An aspartate on one of its helices, flanked by glutamates and close to a nonpolar patch, marked the site addressed on this target, a type II toxin-antitoxin HicB family antitoxin from Vagococcus. The binder was a nanobody of 117 residues. All structures and outcomes here were computed, and no binding was measured.

Target sequence: MKKIYPAVFSEEEAGGYYIQFPDLEGNGTQGDTLEEGLDFASDYLGIVLSDLVEHNESLPKPSNIKDISVKDDEFVTLIEVDLSEYIQDNRLSRTNTNIPVWLKTRAEKQGINFSKLLTEALMNKLEV

Starting nanobody: QVQLQESGGGLVQAGGSLRLSCKASGIVEGIHIMTWYRQAPGKERELVALISRSQKSRTVDSVKGRFTISRDNVQNTVYLEMNNLKPEDTAVYYCNAFDRDESEEYWGQGTQVTVSS

Predicted starting complex, target first:
Amino acid sequence: MKKIYPAVFSEEEAGGYYIQFPDLEGNGTQGDTLEEGLDFASDYLGIVLSDLVEHNESLPKPSNIKDISVKDDEFVTLIEVDLSEYIQDNRLSRTNTNIPVWLKTRAEKQGINFSKLLTEALMNKLEV
Amino acid sequence: QVQLQESGGGLVQAGGSLRLSCKASGIVEGIHIMTWYRQAPGKERELVALISRSQKSRTVDSVKGRFTISRDNVQNTVYLEMNNLKPEDTAVYYCNAFDRDESEEYWGQGTQVTVSS
Repeated sequence: MKKIYPAVFSEEEAGGYYIQFPDLEGNGTQGDTLEEGLDFASDYLGIVLSDLVEHNESLPKPSNIKDISVKDDEFVTLIEVDLSEYIQDNRLSRTNTNIPVWLKTRAEKQGINFSKLLTEALMNKLEV
Repeated sequence: QVQLQESGGGLVQAGGSLRLSCKASGIVEGIHIMTWYRQAPGKERELVALISRSQKSRTVDSVKGRFTISRDNVQNTVYLEMNNLKPEDTAVYYCNAFDRDESEEYWGQGTQVTVSS
């Protein structure tokens, strides 16, 4: 369950970075080095997005990186997080469904994983 | 429509401990992230720790292992347990809350923490 959002890194005079996500409201986060900043940005993204999912809210749409303006002391980069690592109740549950026999037969012959496909379709439909 | 009240600051000797509290009141249903910041004299305000409604948290590396953030969603209160305090921890500590539903950010008045050598 990979999510990608742009983040703006602002260089601080004392060293380090202040990091803000245009699509996530709030003060953002910071790091003392580029490496720490990237790690904290990914962790912050996971914390914020998982909170939305777990409270039945939609995720904001990521901005297009080309639409983000930066100052001379700033740069923009894409931050990736695996949201499944942050979801508290990620347990699997059984559900029963009916689909046309011809479709089930073709899908099984191709080795399609029904649980994975259904999970992906539901996440897309719920905008998560 | 959200008010934040910090408490628990004070004077403590190096190696000591304090527990800060920040109680949120008003229309608090939209508060997703609560954050502790600090500002030492003559310095920029810096992030210390944050916590979500789902109890997921991050503490900055400079205080990791000494400071712990926690949150009581029933009391709408966030805590900062500060252990093994050092003179460089001397600052005004501010509570911050972000309300996503209103797109509003709220700050407390701050509580002074002073660590003597």

Numbering runs sequentially along each chain rather than by an antibody scheme. That aspartate, D51, initially faced R53 and S54 in the binder's CDR2 loop. Binder L50 lay against target F40, Y44 and I47, while CDR3 reached the target loop from E25 to N27. Each step mutated the binder, starting from the current lead.

## Step 1: H32K/F98W

H32 in CDR1 only grazed target D51, L52 and E57, and F98 in CDR3 rested against target E25 and G26. In predicted binding, H32K/F98W made the binder superior to the starting design, and it became the current lead. K32 formed a salt bridge with E57 and touched E25 and L52, while W98 kept the phenylalanine's partners. Added positive charge and a broader ring could each have helped.

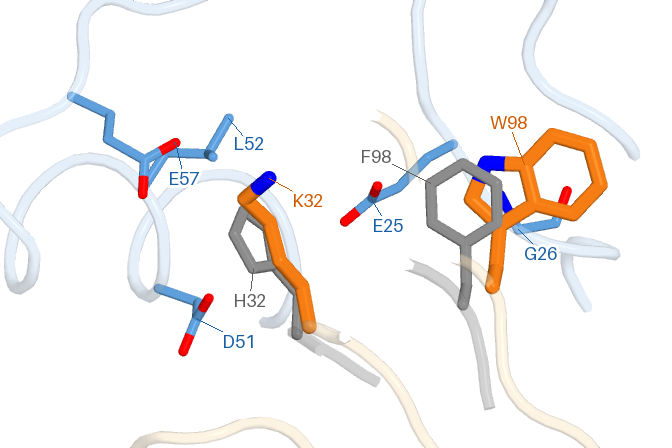
H32K/F98W near target E25, G26, L52 and E57, with old side chains gray, new ones orange and target residues blue. Dashes in these pictures mark polar contacts in a single prediction; a bond that most other predictions lack is treated as absent in the text.

## Step 2: R53E

R53 formed salt bridges with target D51 and E57, lay against H55 and hydrogen-bonded to D51 through the backbone. The model rated R53E severely detrimental to binding. No reliable pose emerged, probably because a carboxylate would be repelled by the acids that arginine had paired with.

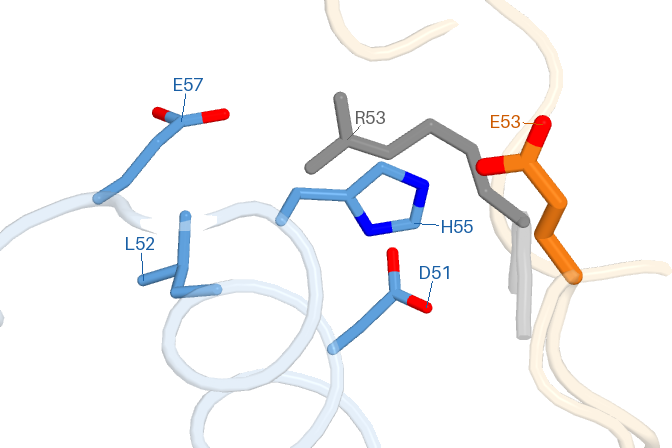
R53E near target D51, H55 and E57.

## Step 3: R58Y/N96T

R58 in CDR2 paired with target D39 and D43 and leaned on F40; N96 in CDR3 hydrogen-bonded to target N27. Following R58Y/N96T, the binder was predicted to bind far more weakly. Y58 traded the salt bridges for a hydrogen bond to target T29 and contact with I47. T96 still bonded to N27, but binder Y37 no longer did. Neither mutation could be blamed alone.

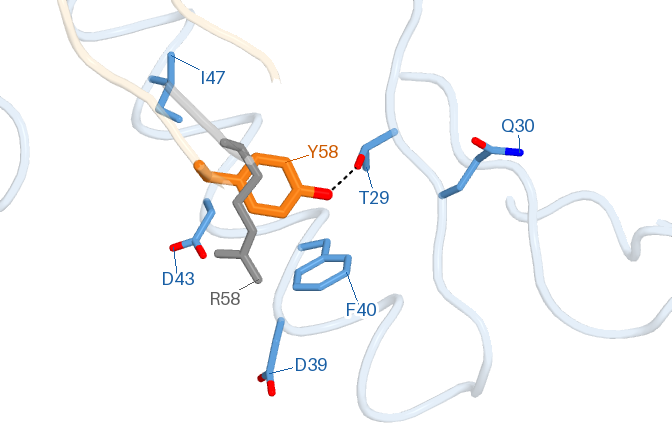
R58Y near target T29, D39, F40 and D43.

## Step 4: D99E

D99 in CDR3 made only glancing contact with target E25. Given D99E, predicted binding stayed about level, and the mutation was not kept. E99 found no lasting partner, suggesting that this position lay outside the working interface.

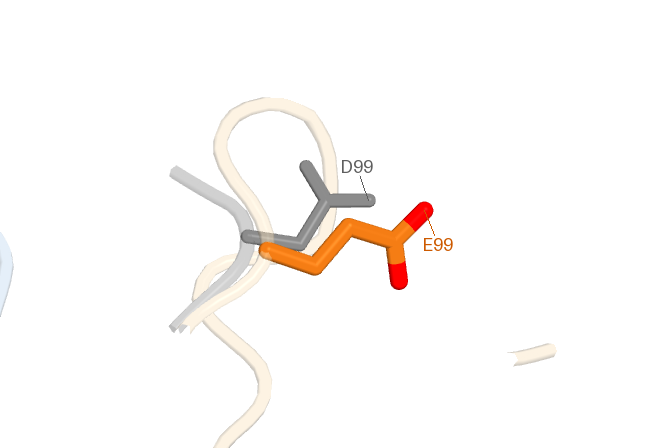
D99E, with no target residue close enough to be drawn.

## Step 5: S52D

S52 in CDR2 sat against target D51. Introducing S52D sharply lowered the computed affinity. D52 touched target I47 and D51 but brought its negative charge close to D51 and E54, and binder S54 lost its backbone bond to D51. Repulsion probably disturbed the loop's fit.

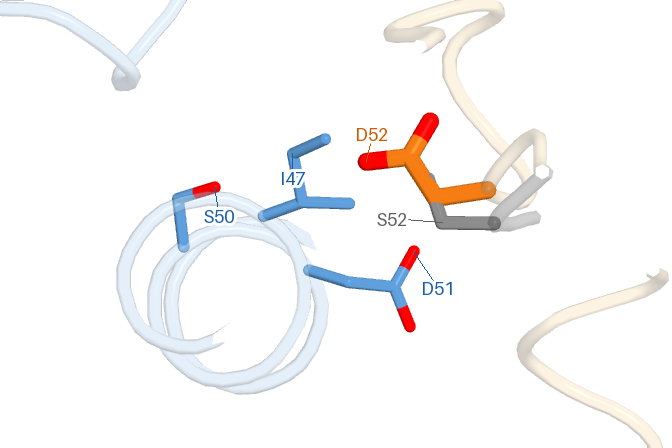
S52D near target I47, S50 and D51.

## Step 6: R53L/S57T

R53 engaged target D51, H55 and E57, whereas binder S57 merely brushed target I47. R53L/S57T left the binder far inferior to the current lead in predicted binding. L53 retained only the H55 contact, and T57 remained peripheral. Together with R53E, this pointed to the lost salt bridges as the likelier cause.

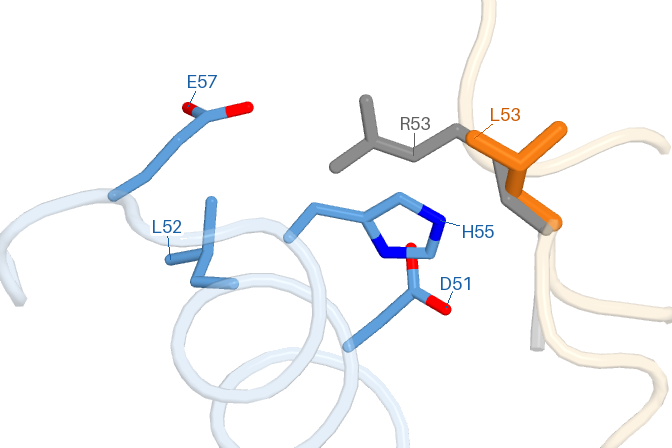
R53L near target D51, H55 and E57.

## Step 7: S52G/R100H

Binder S52 touched target D51, and R100 in CDR3 lay along target E25 with a backbone hydrogen bond to it. For predicted binding, S52G/R100H was detrimental. G52 scarcely reached the target, H100 kept the E25 contact without the bond, and binder S54 lost a hydrogen bond to D51. Either mutation might have loosened its loop.

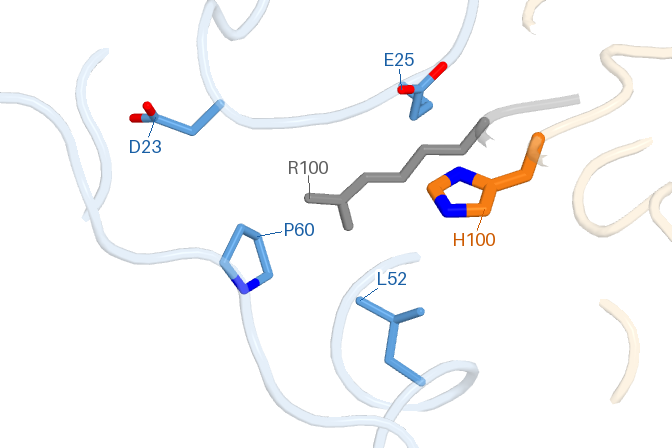
R100H near target D23, E25 and L52.

## Step 8: L50I/R58Y

Binder L50 nestled against target Y44 and I47, while R58 paired with target D39 and D43. After L50I/R58Y, the modelled binder bound much more weakly. I50 kept Y44 but lost I47, and Y58 again gave up the salt bridges and bonded to target T29. The tyrosine, shared with step 3, was a suspect, though never tested alone.

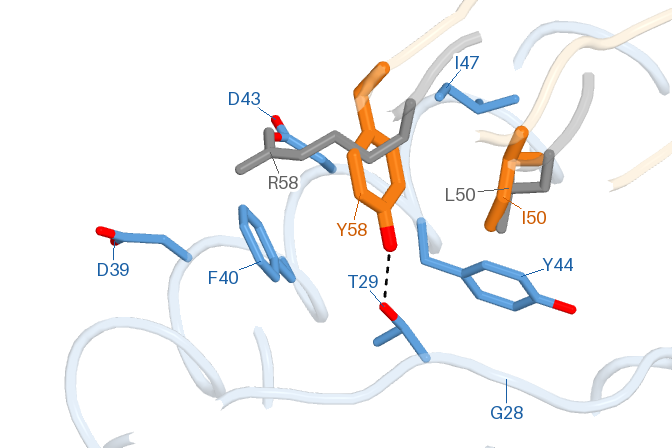
L50I/R58Y near target T29, F40, D43, Y44 and I47.

## Step 9: N96F/E105L

N96 and E105, both in CDR3, hydrogen-bonded to target N27. With N96F/E105L, computed binding held roughly steady, and the current lead stood. F96 rested against N27, while L105 made no persistent contact. The bonds were apparently dispensable, or their loss was offset by the new ring contact or the removal of a negative charge.

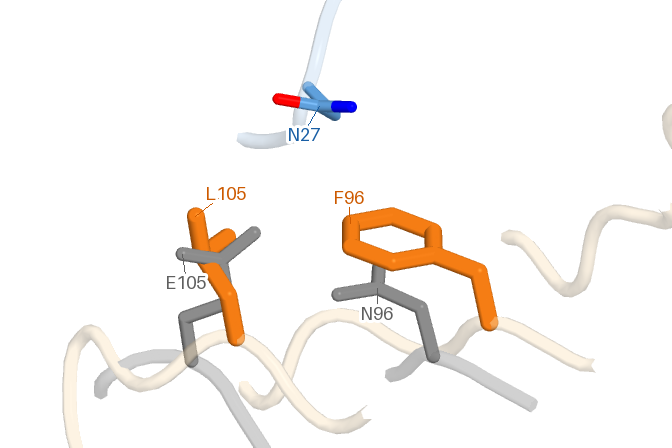
N96F/E105L near target N27.

## Step 10: R100Y

R100 lay along target E25, with a backbone hydrogen bond but no salt bridge to it. Introducing R100Y raised the predicted affinity, and the mutation was carried forward. Y100 rested on E25 and bonded to its backbone, while binder W98 and S103 gained hydrogen bonds to the same residue. The phenol ring may have helped organize CDR3 around this glutamate.

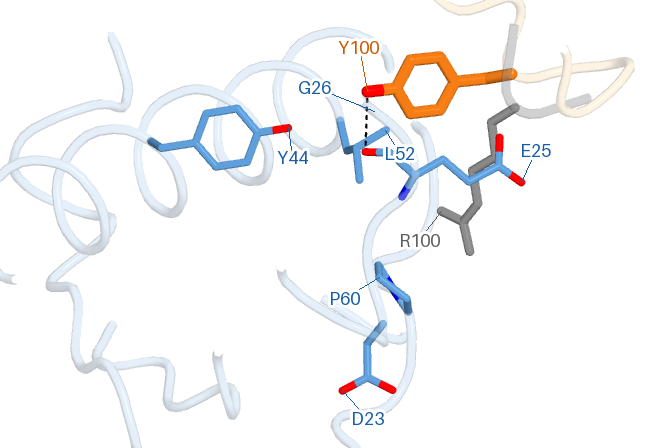
R100Y near target E25, G26, Y44 and L52.

## Step 11: S54R

Binder S54 hydrogen-bonded to target D51 and E54, with backbone bonds to D51 and Q88. In modelled binding, S54R made the design far inferior to the current lead. The complex could not be placed with confidence. Although its charge complemented the nearby acids, arginine was probably too large for the serine's niche.

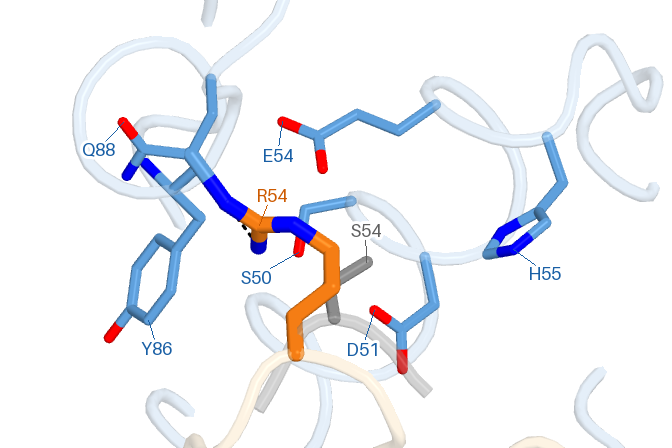
S54R near target D51, E54, H55 and Q88.

## Step 12: E105N

Binder E105 hydrogen-bonded to target N27. E105N was predicted to benefit binding and joined the current lead. N105 made the same bond, so the contacts did not explain the gain. A neutral amide may have suited this acidic target by shedding charge while keeping a bond that leucine in step 9 could not make.

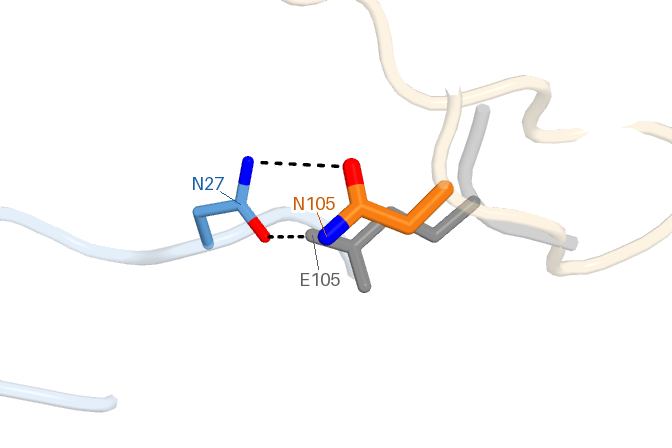
E105N near target N27.

## Step 13: K56V/R58W

K56 in CDR2 touched target I47 and Y86, paired with E54 and bonded to the Y86 backbone; R58 bridged to target D39 and D43. Following K56V/R58W, the binder was expected to bind about as strongly as before, and neither mutation was kept. V56 touched target I47 and Q88, and W58 lay over F40 and D43. Nonpolar contact perhaps made up for the salt bridges, so their loss alone seemed insufficient to explain the R58Y results.

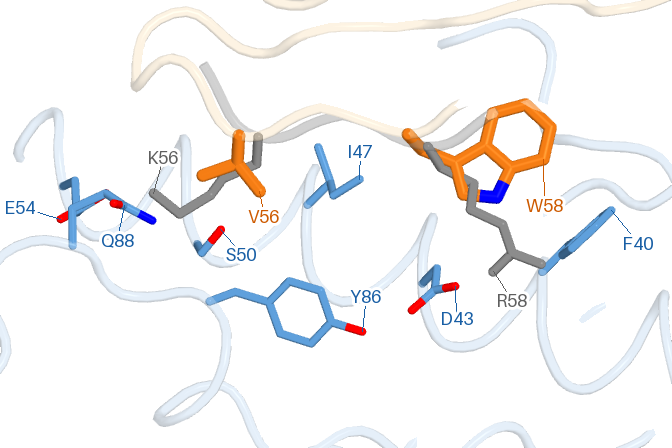
K56V/R58W near target F40, D43, I47, E54 and Y86.

## Step 14: K32H/N105E

Binder K32 paired with target E57 and touched L52, and N105 bonded to target N27. Given K32H/N105E, which restored both starting residues, predicted binding dropped steeply. H32 bonded to target D51, E105 kept N27, and binder R53 lost its salt bridges to D51 and E57. Undoing step 12 presumably cost something, and histidine may also have displaced the arginine.

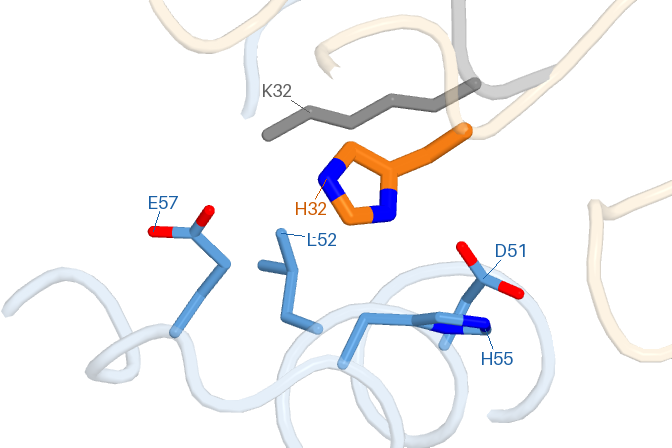
K32H near target D51, L52 and E57.

## Step 15: S54F

The small binder residue S54 hydrogen-bonded to target D51 and E54. Introducing S54F greatly reduced the computed affinity. F54 pressed against target D51, E54 and H55 without any of those bonds. Covering carboxylates with a ring that could not bond to them was probably costly.

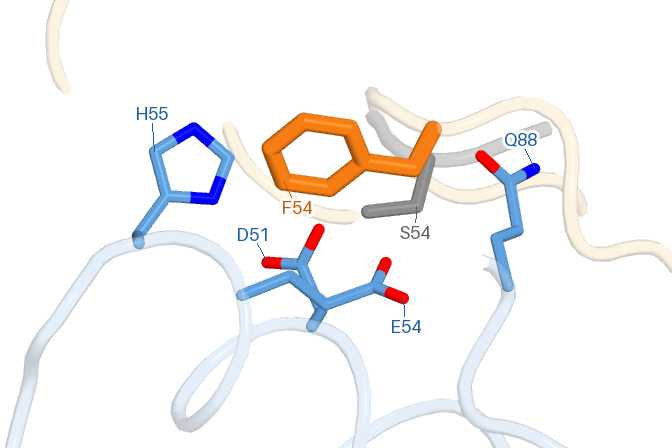
S54F near target D51, E54 and H55.

## Step 16: R53Y/S57D

R53 bridged target D51 and E57, and binder S57 lay at the fringe of target I47. R53Y/S57D rendered the binder far inferior to the current lead in predicted binding. The model found no dependable pose. Loss of the arginine fitted the earlier results at position 53, although the added acid may have contributed.

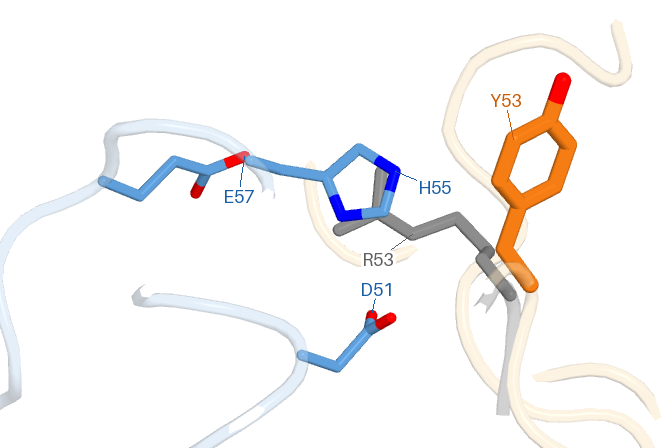
R53Y near target D51, H55 and E57.

## Step 17: S54W

Binder S54 supplied hydrogen bonds to target D51 and E54. S54W was computed to be strongly detrimental to binding. W54 lay against target D51 and H55 and made a backbone bond to Q88, but the serine's bonds to the acids vanished, as did binder R53's backbone bond to D51. As with arginine and phenylalanine, bulk probably crowded the loop.

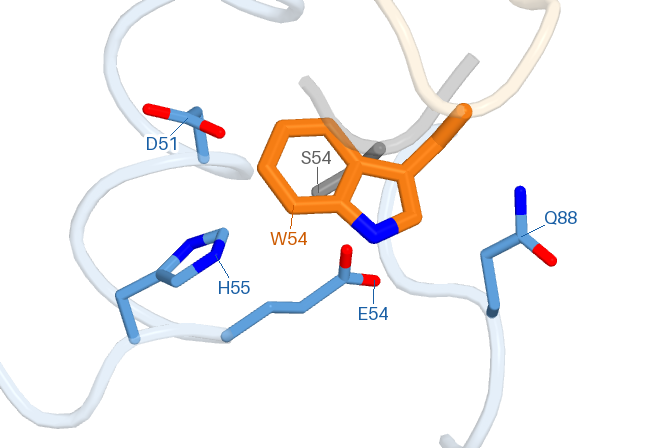
S54W near target D51, E54, H55 and Q88.

## What the predictions favored

The best design carried H32K/F98W/R100Y/E105N. It was predicted to bind far better than the starting nanobody, with a confidently modelled interface.

Final nanobody: QVQLQESGGGLVQAGGSLRLSCKASGIVEGIKIMTWYRQAPGKERELVALISRSQKSRTVDSVKGRFTISRDNVQNTVYLEMNNLKPEDTAVYYCNAWDYDESENYWGQGTQVTVSS

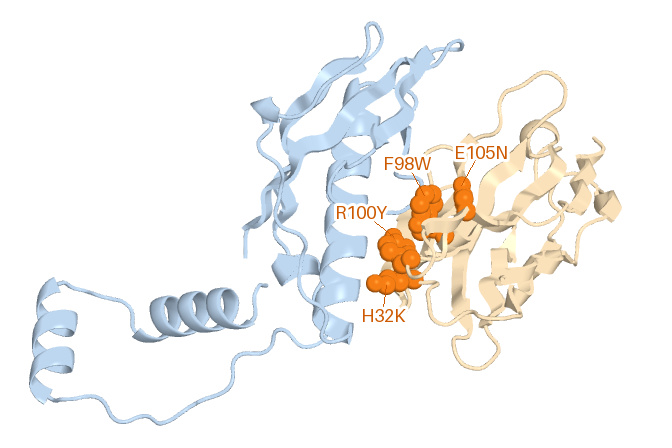
The final complex, with the target pale blue, the binder pale orange and side chains that differ from the start as orange spheres.

Around target D51, E54 and E57, the predictions favored arginine at binder position 53, a small hydrogen-bonding serine at 54 and an uncharged serine at 52. Lysine at 32 added a partner for E57, though it was never tested alone. At target E25 and N27, they favored tyrosine at binder 100 and a neutral amide at 105, along with tryptophan at 98, which arrived together with that lysine.

Binder L50 covered the nonpolar patch of target F40, Y44 and I47, flanked by K56 and R58, whose charges could be exchanged together for valine and tryptophan with little predicted effect. The predictions argued against acids at 52 or 53, any tested replacement of R53, bulk at 54 and, less certainly, tyrosine at 58.